Designing a minibinder against a cytidyltransferase-like domain

The target is a cytidyltransferase-like domain-containing protein.

Target sequence: MSANMFIGRFQPPHKGHQAIFNTYLDKGEPILIAIRNVPTDEKNPLTALQVYYLWKEIYRDNALVQIMVIPDIKSVNYGRDVGYAVNEIEAPKEIQRISATFIRDEIKSGKTNWKNYVDSSVWDAIQQILLK

Starting minibinder: EKLRVYIFDAESNKLTYVEVSGDNEEVPDIKELIKEFDADEVIRINADGDEFYLAFLKDGTMRILDSSGKVLVTFEADSVVVS

Every structure and outcome here is a computational prediction, and nothing about binding has been measured.

Step 1 makes the binder mutations N46P/A77S/D78K. All sit in loops, where the backbone of N46 hydrogen-bonds to target Q66, and A77 and D78 graze target K74 and S75. The result scores above the starting design and becomes the baseline. P46 rests against target P30, L32 and Q66, while K78 lies along target D72 to K74 and pairs backbones with D72. Better-seated loops probably help, though no single mutation can take the credit.

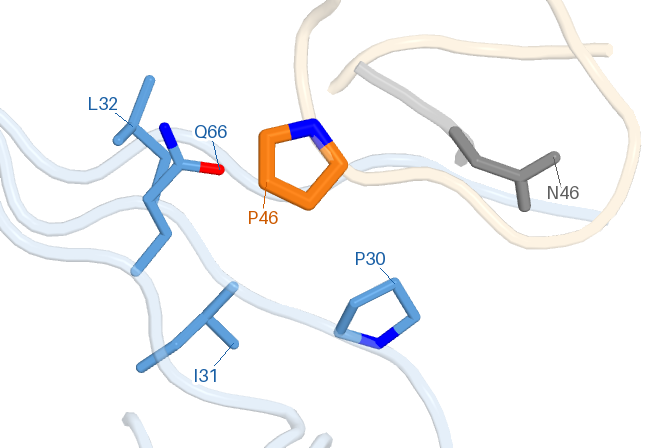
N46P near target P30, L32 and Q66, with the old binder overlaid on the new pose, the old side chain gray, the new one orange and target residues blue. Each close-up shows one of several predicted models, with close polar atoms joined by dashes; the text counts only contacts that most of the models share.

Step 2, I7N/M62L/L72F, changes strand residues that touch target I7, I70/P71 and V82, respectively. It scores far below the baseline. L62 moves to target I73, and N7 and F72 make only glancing contact. A polar asparagine likely suits the greasy surface around target I7 poorly.

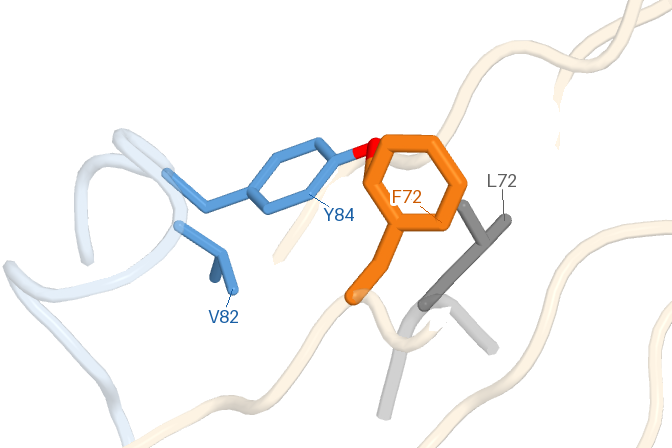
L72F beside target V82 and Y84.

Step 3 tries F8Y/I43L/G60N. F8 nestles among target F6, F10, H17, I20 and F21, I43 touches target M68, and G60 skims target P71. This scores far below the baseline. Y8 keeps its backbone bond but loses the pocket contacts, and L43 loosens from target M68. The largely nonpolar pocket may not accommodate a hydroxyl.

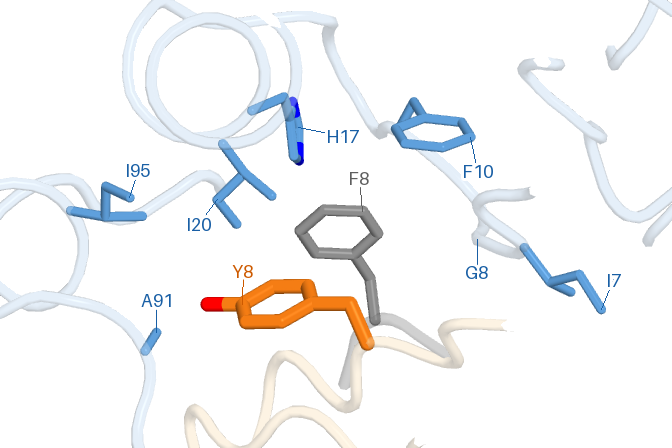
F8Y with target F10, H17 and I20.

In step 4, R4V/E19V/A47H replaces an arginine that hydrogen-bonds to target S2 and N4, leans on target Y24 and forms a salt bridge with target E29. E19 pairs backbones with target A85, and A47 touches target A3. The design scores far below the baseline. V4 retains only backbone bonding to target M5, while V19 and H47 lose their hold, so the cost is plausibly shared.

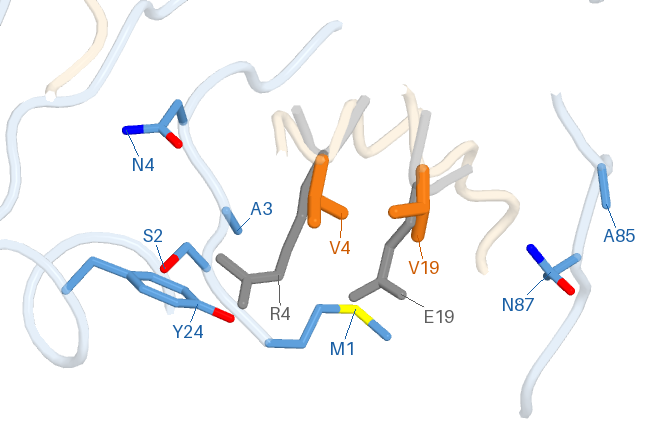
R4V and E19V with target N4, Y24 and A85.

Step 5 is L15A/Y17R/F75M. L15 and Y17 pair with the target strand at I89 and N87, L15 also touches target I20, and F75 covers target I7, I73 and V76. It scores far below the baseline. A15 and R17 stay paired, but the pose shifts, backbone bonds farther along their strand disappear, and M75 reaches only target I7. Smaller side chains at 15 and 75 may anchor the binder less well.

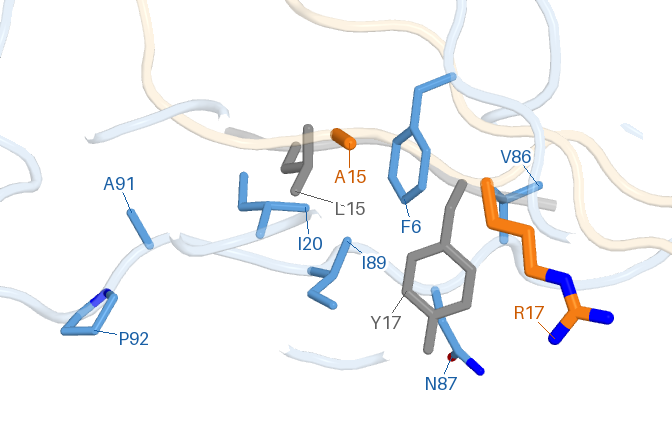
L15A and Y17R near target I20, N87 and I89.

Step 6, R4H/F56Y/F75M, revisits R4 by target E29 and F75 by target I73, along with F56, which lies on target M68, I70 and P71. The variant scores far below the baseline. H4 loses the salt bridge, Y56 keeps only target M68, and M75 only target V76. Thinner hydrophobic coverage is a likely contributor.

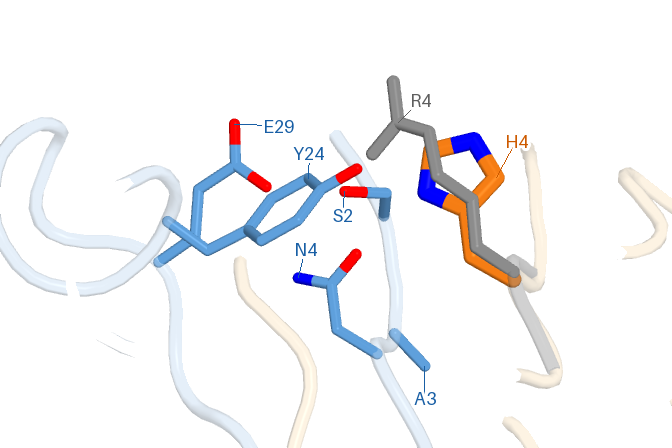
R4H beside target N4, Y24 and E29.

Step 7 brings Y6F/E19D/I45E. Y6 touches target F6 and hydrogen-bonds to target Y24, E19 pairs with target A85, and I45 brushes target A3 and L32. The combination scores far below the baseline. The new phenylalanine still packs but cannot make the hydroxyl's bond, and D19 comes unpaired, perhaps because aspartate is a poor strand former.

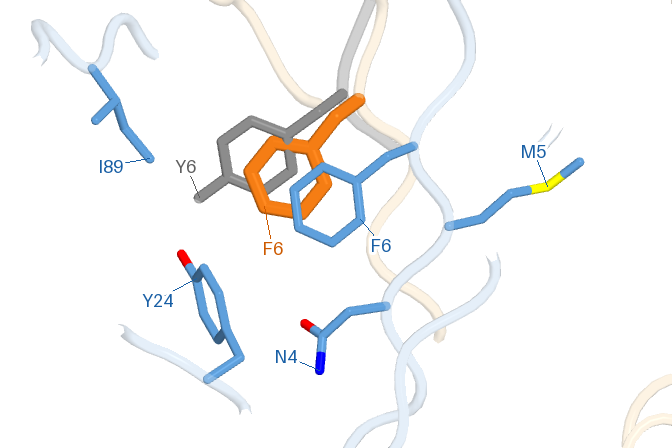
Y6F among target M5, F6 and Y24.

For step 8, K14H/L72I/K78R alters residues touching target E88, V82 and the D72 loop, respectively. It scores below the baseline. R78 gains a salt bridge to target D72 and I72 a backbone bond to target G79, while H14 loosens from target E88. These mixed changes do not clearly explain the drop.

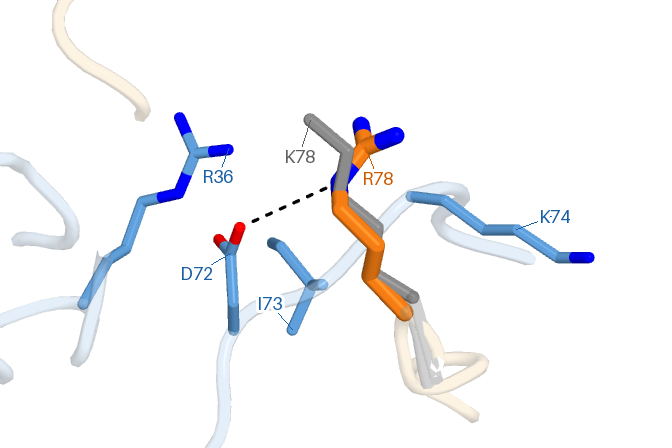
K78R with target R36, D72 and K74.

Step 9, R4L/L15V/M62I, swaps the arginine at target Y24 and E29, the leucine on target I20, and the methionine on target I70 and P71. It scores about level with the baseline, which stays in place. L4 still leans on target Y24, and V15 and I62 preserve their predecessors' contacts. The salt bridge therefore seems dispensable.

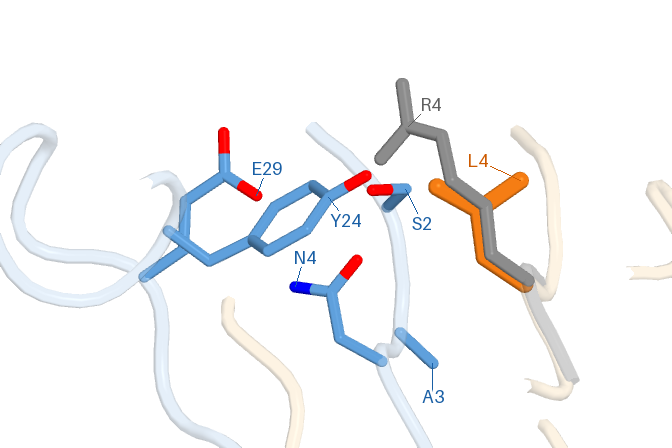
R4L near target S2, Y24 and E29.

Step 10 combines L3I/F8Y/K78H. L3 touches target A3, F8 fills the aromatic pocket, and K78 pairs with target D72. The design scores below the baseline. Y8 trades the pocket for target A91 and I95, and H78 holds only target K74. Again, tyrosine appears to fit the pocket badly.

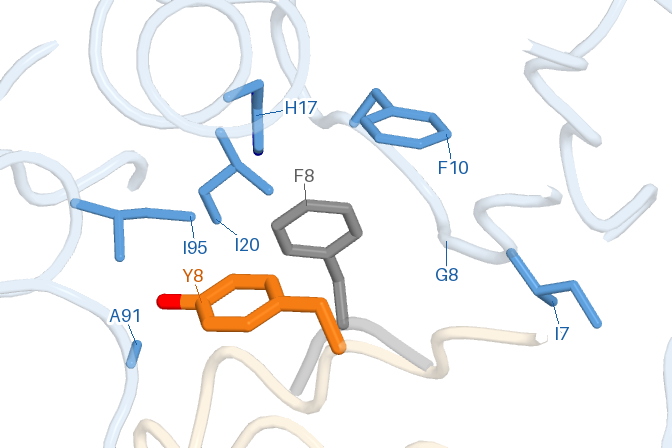
F8Y with target F10, H17, A91 and I95.

Step 11 makes Y17Q/E19D/L54N. Y17 and E19 pair with target N87 and A85, while L54 only skims target M5 and M68. This scores far below the baseline. No reliable pose emerges, so contacts cannot explain it, though these polar replacements might destabilize the binder's own sheet.

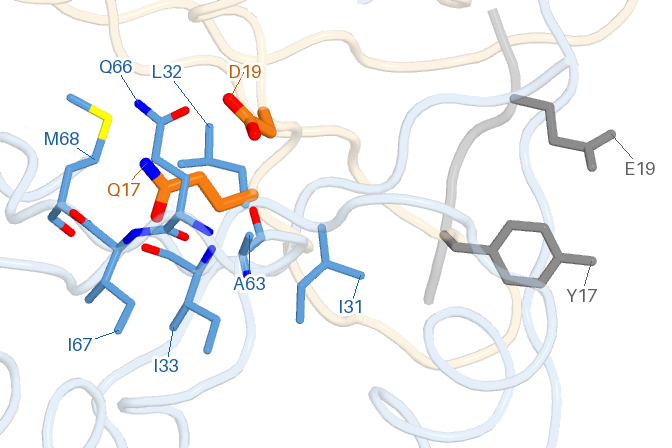
Y17Q and E19D, overlaid on the earlier design's pose, with target L32, Q66 and M68.

In step 12, E1S/A47S/V73I changes residues that pair with target M1, touch target A3 and touch target Y78, respectively. It scores above the baseline, and all three mutations carry forward. S1 loses its backbone bond, while S47 and binder I73 keep the same partners. The contacts offer no clear reason for the gain.

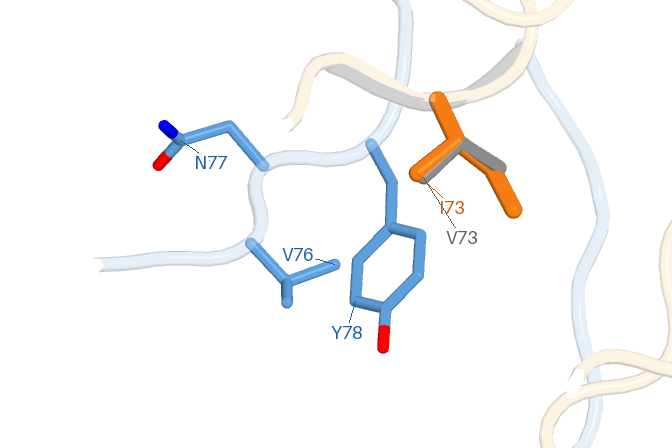
V73I beside target V76, N77 and Y78.

Step 13 tests V5G/I45T/F56N. V5 and I45 make only light contact, whereas F56 covers target M68, I70 and P71. The variant scores far below the baseline. T45 settles on target L32, but N56 nearly leaves its patch. Losing the ring probably hurts, and glycine may loosen the first strand.

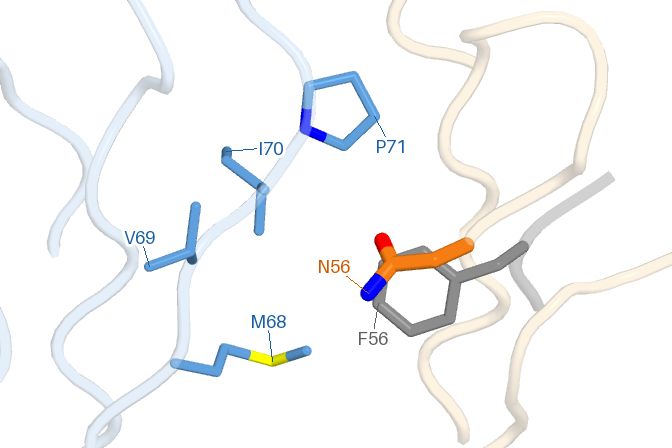
F56N near target M68, I70 and P71.

Step 14 is P46Q/I64L/I73Y. P46 sits on target P30, L32 and Q66, I64 grazes target M5, and binder I73 meets target Y78. It scores far below the baseline. The pose shifts, Q46 scarcely reaches the target, and Y73 turns to target G79 and Y84. The larger side chains may disturb the binder's seating.

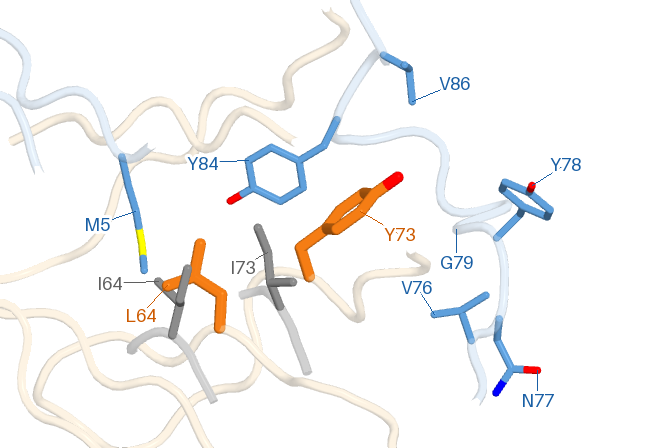
I73Y and I64L with target M5, Y78, G79 and Y84.

Step 15, I45Y/F56D/F75Y, changes I45, lightly touching target L32, and the phenylalanines on target I70 and I73. The result scores below the baseline. Y45 packs extensively and hydrogen-bonds to the target backbone at N4 and P30 to L32, and Y75 adds target M5. D56, however, all but abandons its hydrophobic patch, which may outweigh those gains.

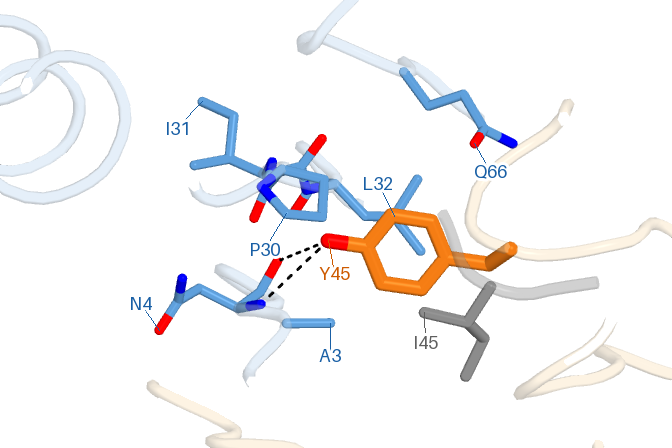
I45Y among target N4, P30, I31 and L32.

Step 16 introduces F8L/Y17V/V71Q. F8 occupies the aromatic pocket, Y17 lies along target N87, and V71 brushes target G79 and V82. It scores about the same as the baseline and is not kept. L8 packs only against target F10, while V17 stays paired and picks up target I89. Leucine may be tolerable because it is nonpolar, or V17 may offset a loss.

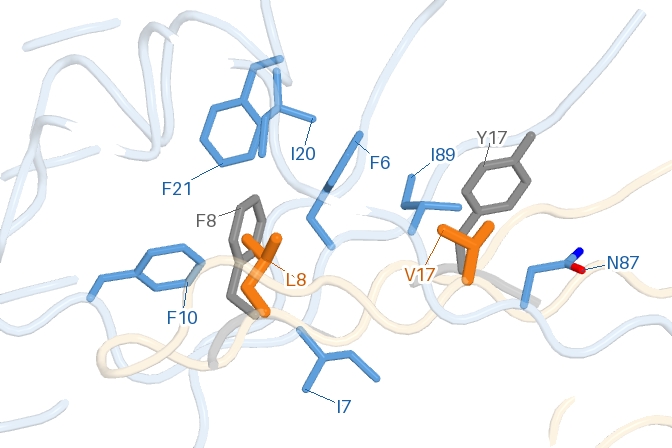
F8L and Y17V with target F10, N87 and I89.

In step 17, L3Y/L15A/P46F replaces residues on target A3, I20/I89 and P30/L32/Q66, respectively. The design scores far below the baseline. Y3 keeps its partner and F46 still packs, though without target Q66. A15 loses both packing and backbone pairing, suggesting that alanine supports this strand poorly.

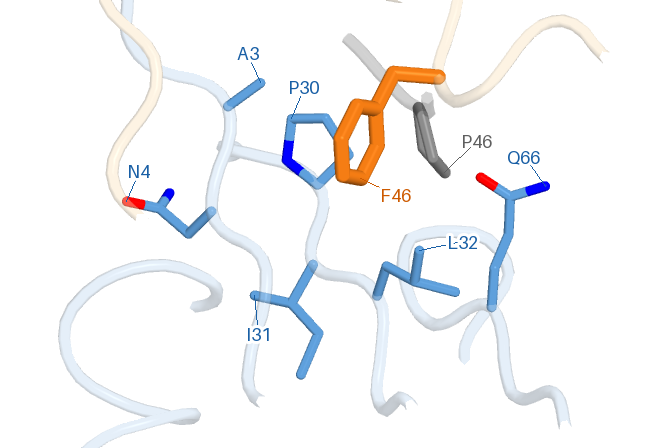
P46F near target P30, I31, L32 and Q66.

Step 18 makes L15T/Y17L/D48T. L15 and Y17 pair with target I89 and N87, and D48 touches target M1. This scores above the baseline and replaces it. The strand pairing slides by two residues, so binder T15, L17 and E19 now bond to target A91, I89 and N87. The new alignment, with leucine against target I89, plausibly fits better, although no mutation is tested alone.

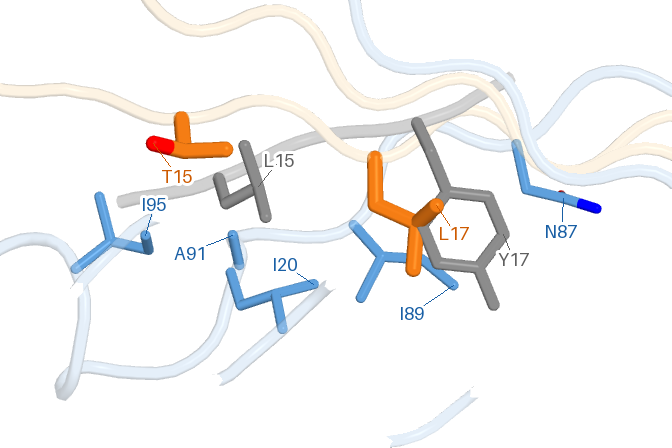
L15T and Y17L along target N87, I89 and A91.

Step 19 tries Y6F/P46S/I73V. Y6 hydrogen-bonds to target Y24 and also touches target F6, I20 and A91, P46 sits by target L32, and binder I73 meets target Y78. It scores below the baseline. Binder F6 loses the hydroxyl bond and its reach to target I20 and A91, while S46 and V73 make only faint contact. Each loss may contribute.

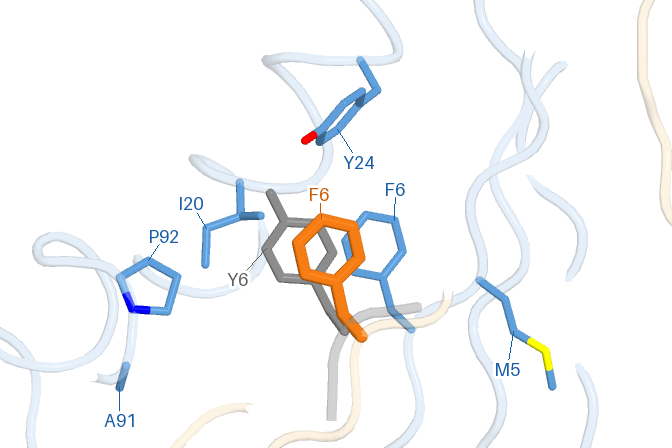
Y6F with target F6, I20, Y24 and A91.

The best design comes from step 18 and scores far above the start. It carries E1S/L15T/Y17L/N46P/A47S/D48T/V73I/A77S/D78K, and its interface is predicted with confidence.

Final sequence: SKLRVYIFDAESNKTTLVEVSGDNEEVPDIKELIKEFDADEVIRIPSTGDEFYLAFLKDGTMRILDSSGKVLITFESKSVVVS

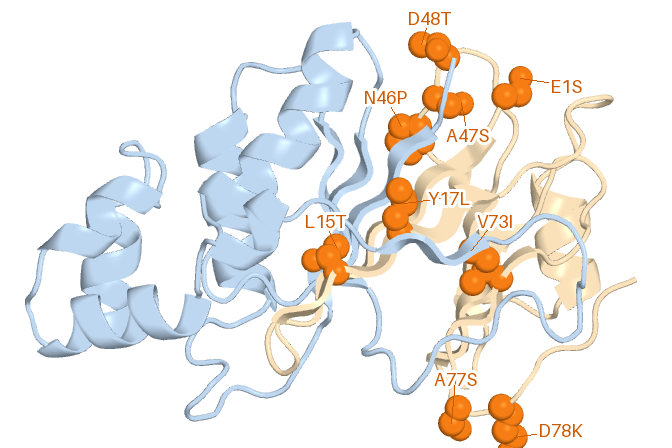
The final complex, with the target pale blue, the binder pale orange and side chains that differ from the start as orange spheres.

The predictions favor a binder that pairs backbones with the target along A3 to I7, N87 to A91 and S75 to N77. On the binder's first strand, they favor tyrosine at 6 to hydrogen-bond with target Y24, a hydrophobic residue at 7, and phenylalanine at 8 for the pocket around target F10. Position 4 appears to accept arginine or leucine. On the second strand, the preferred combination is threonine at 15, leucine at 17 and glutamate at 19.

Around those strands, the predictions favor nonpolar packing: proline at 46 against target P30 and L32, phenylalanine at 56 over target M68, I70 and P71, isoleucine at 73 on target Y78, and phenylalanine at 75 against target I7, I73 and V76.

Designs score lower with phenylalanine at binder position 6, tyrosine at 8, alanine at 15, aspartate at 19, more polar residues at 56, methionine at 75, or any tested replacement of P46. Because the mutations come in groups, these are recurring patterns rather than isolated effects.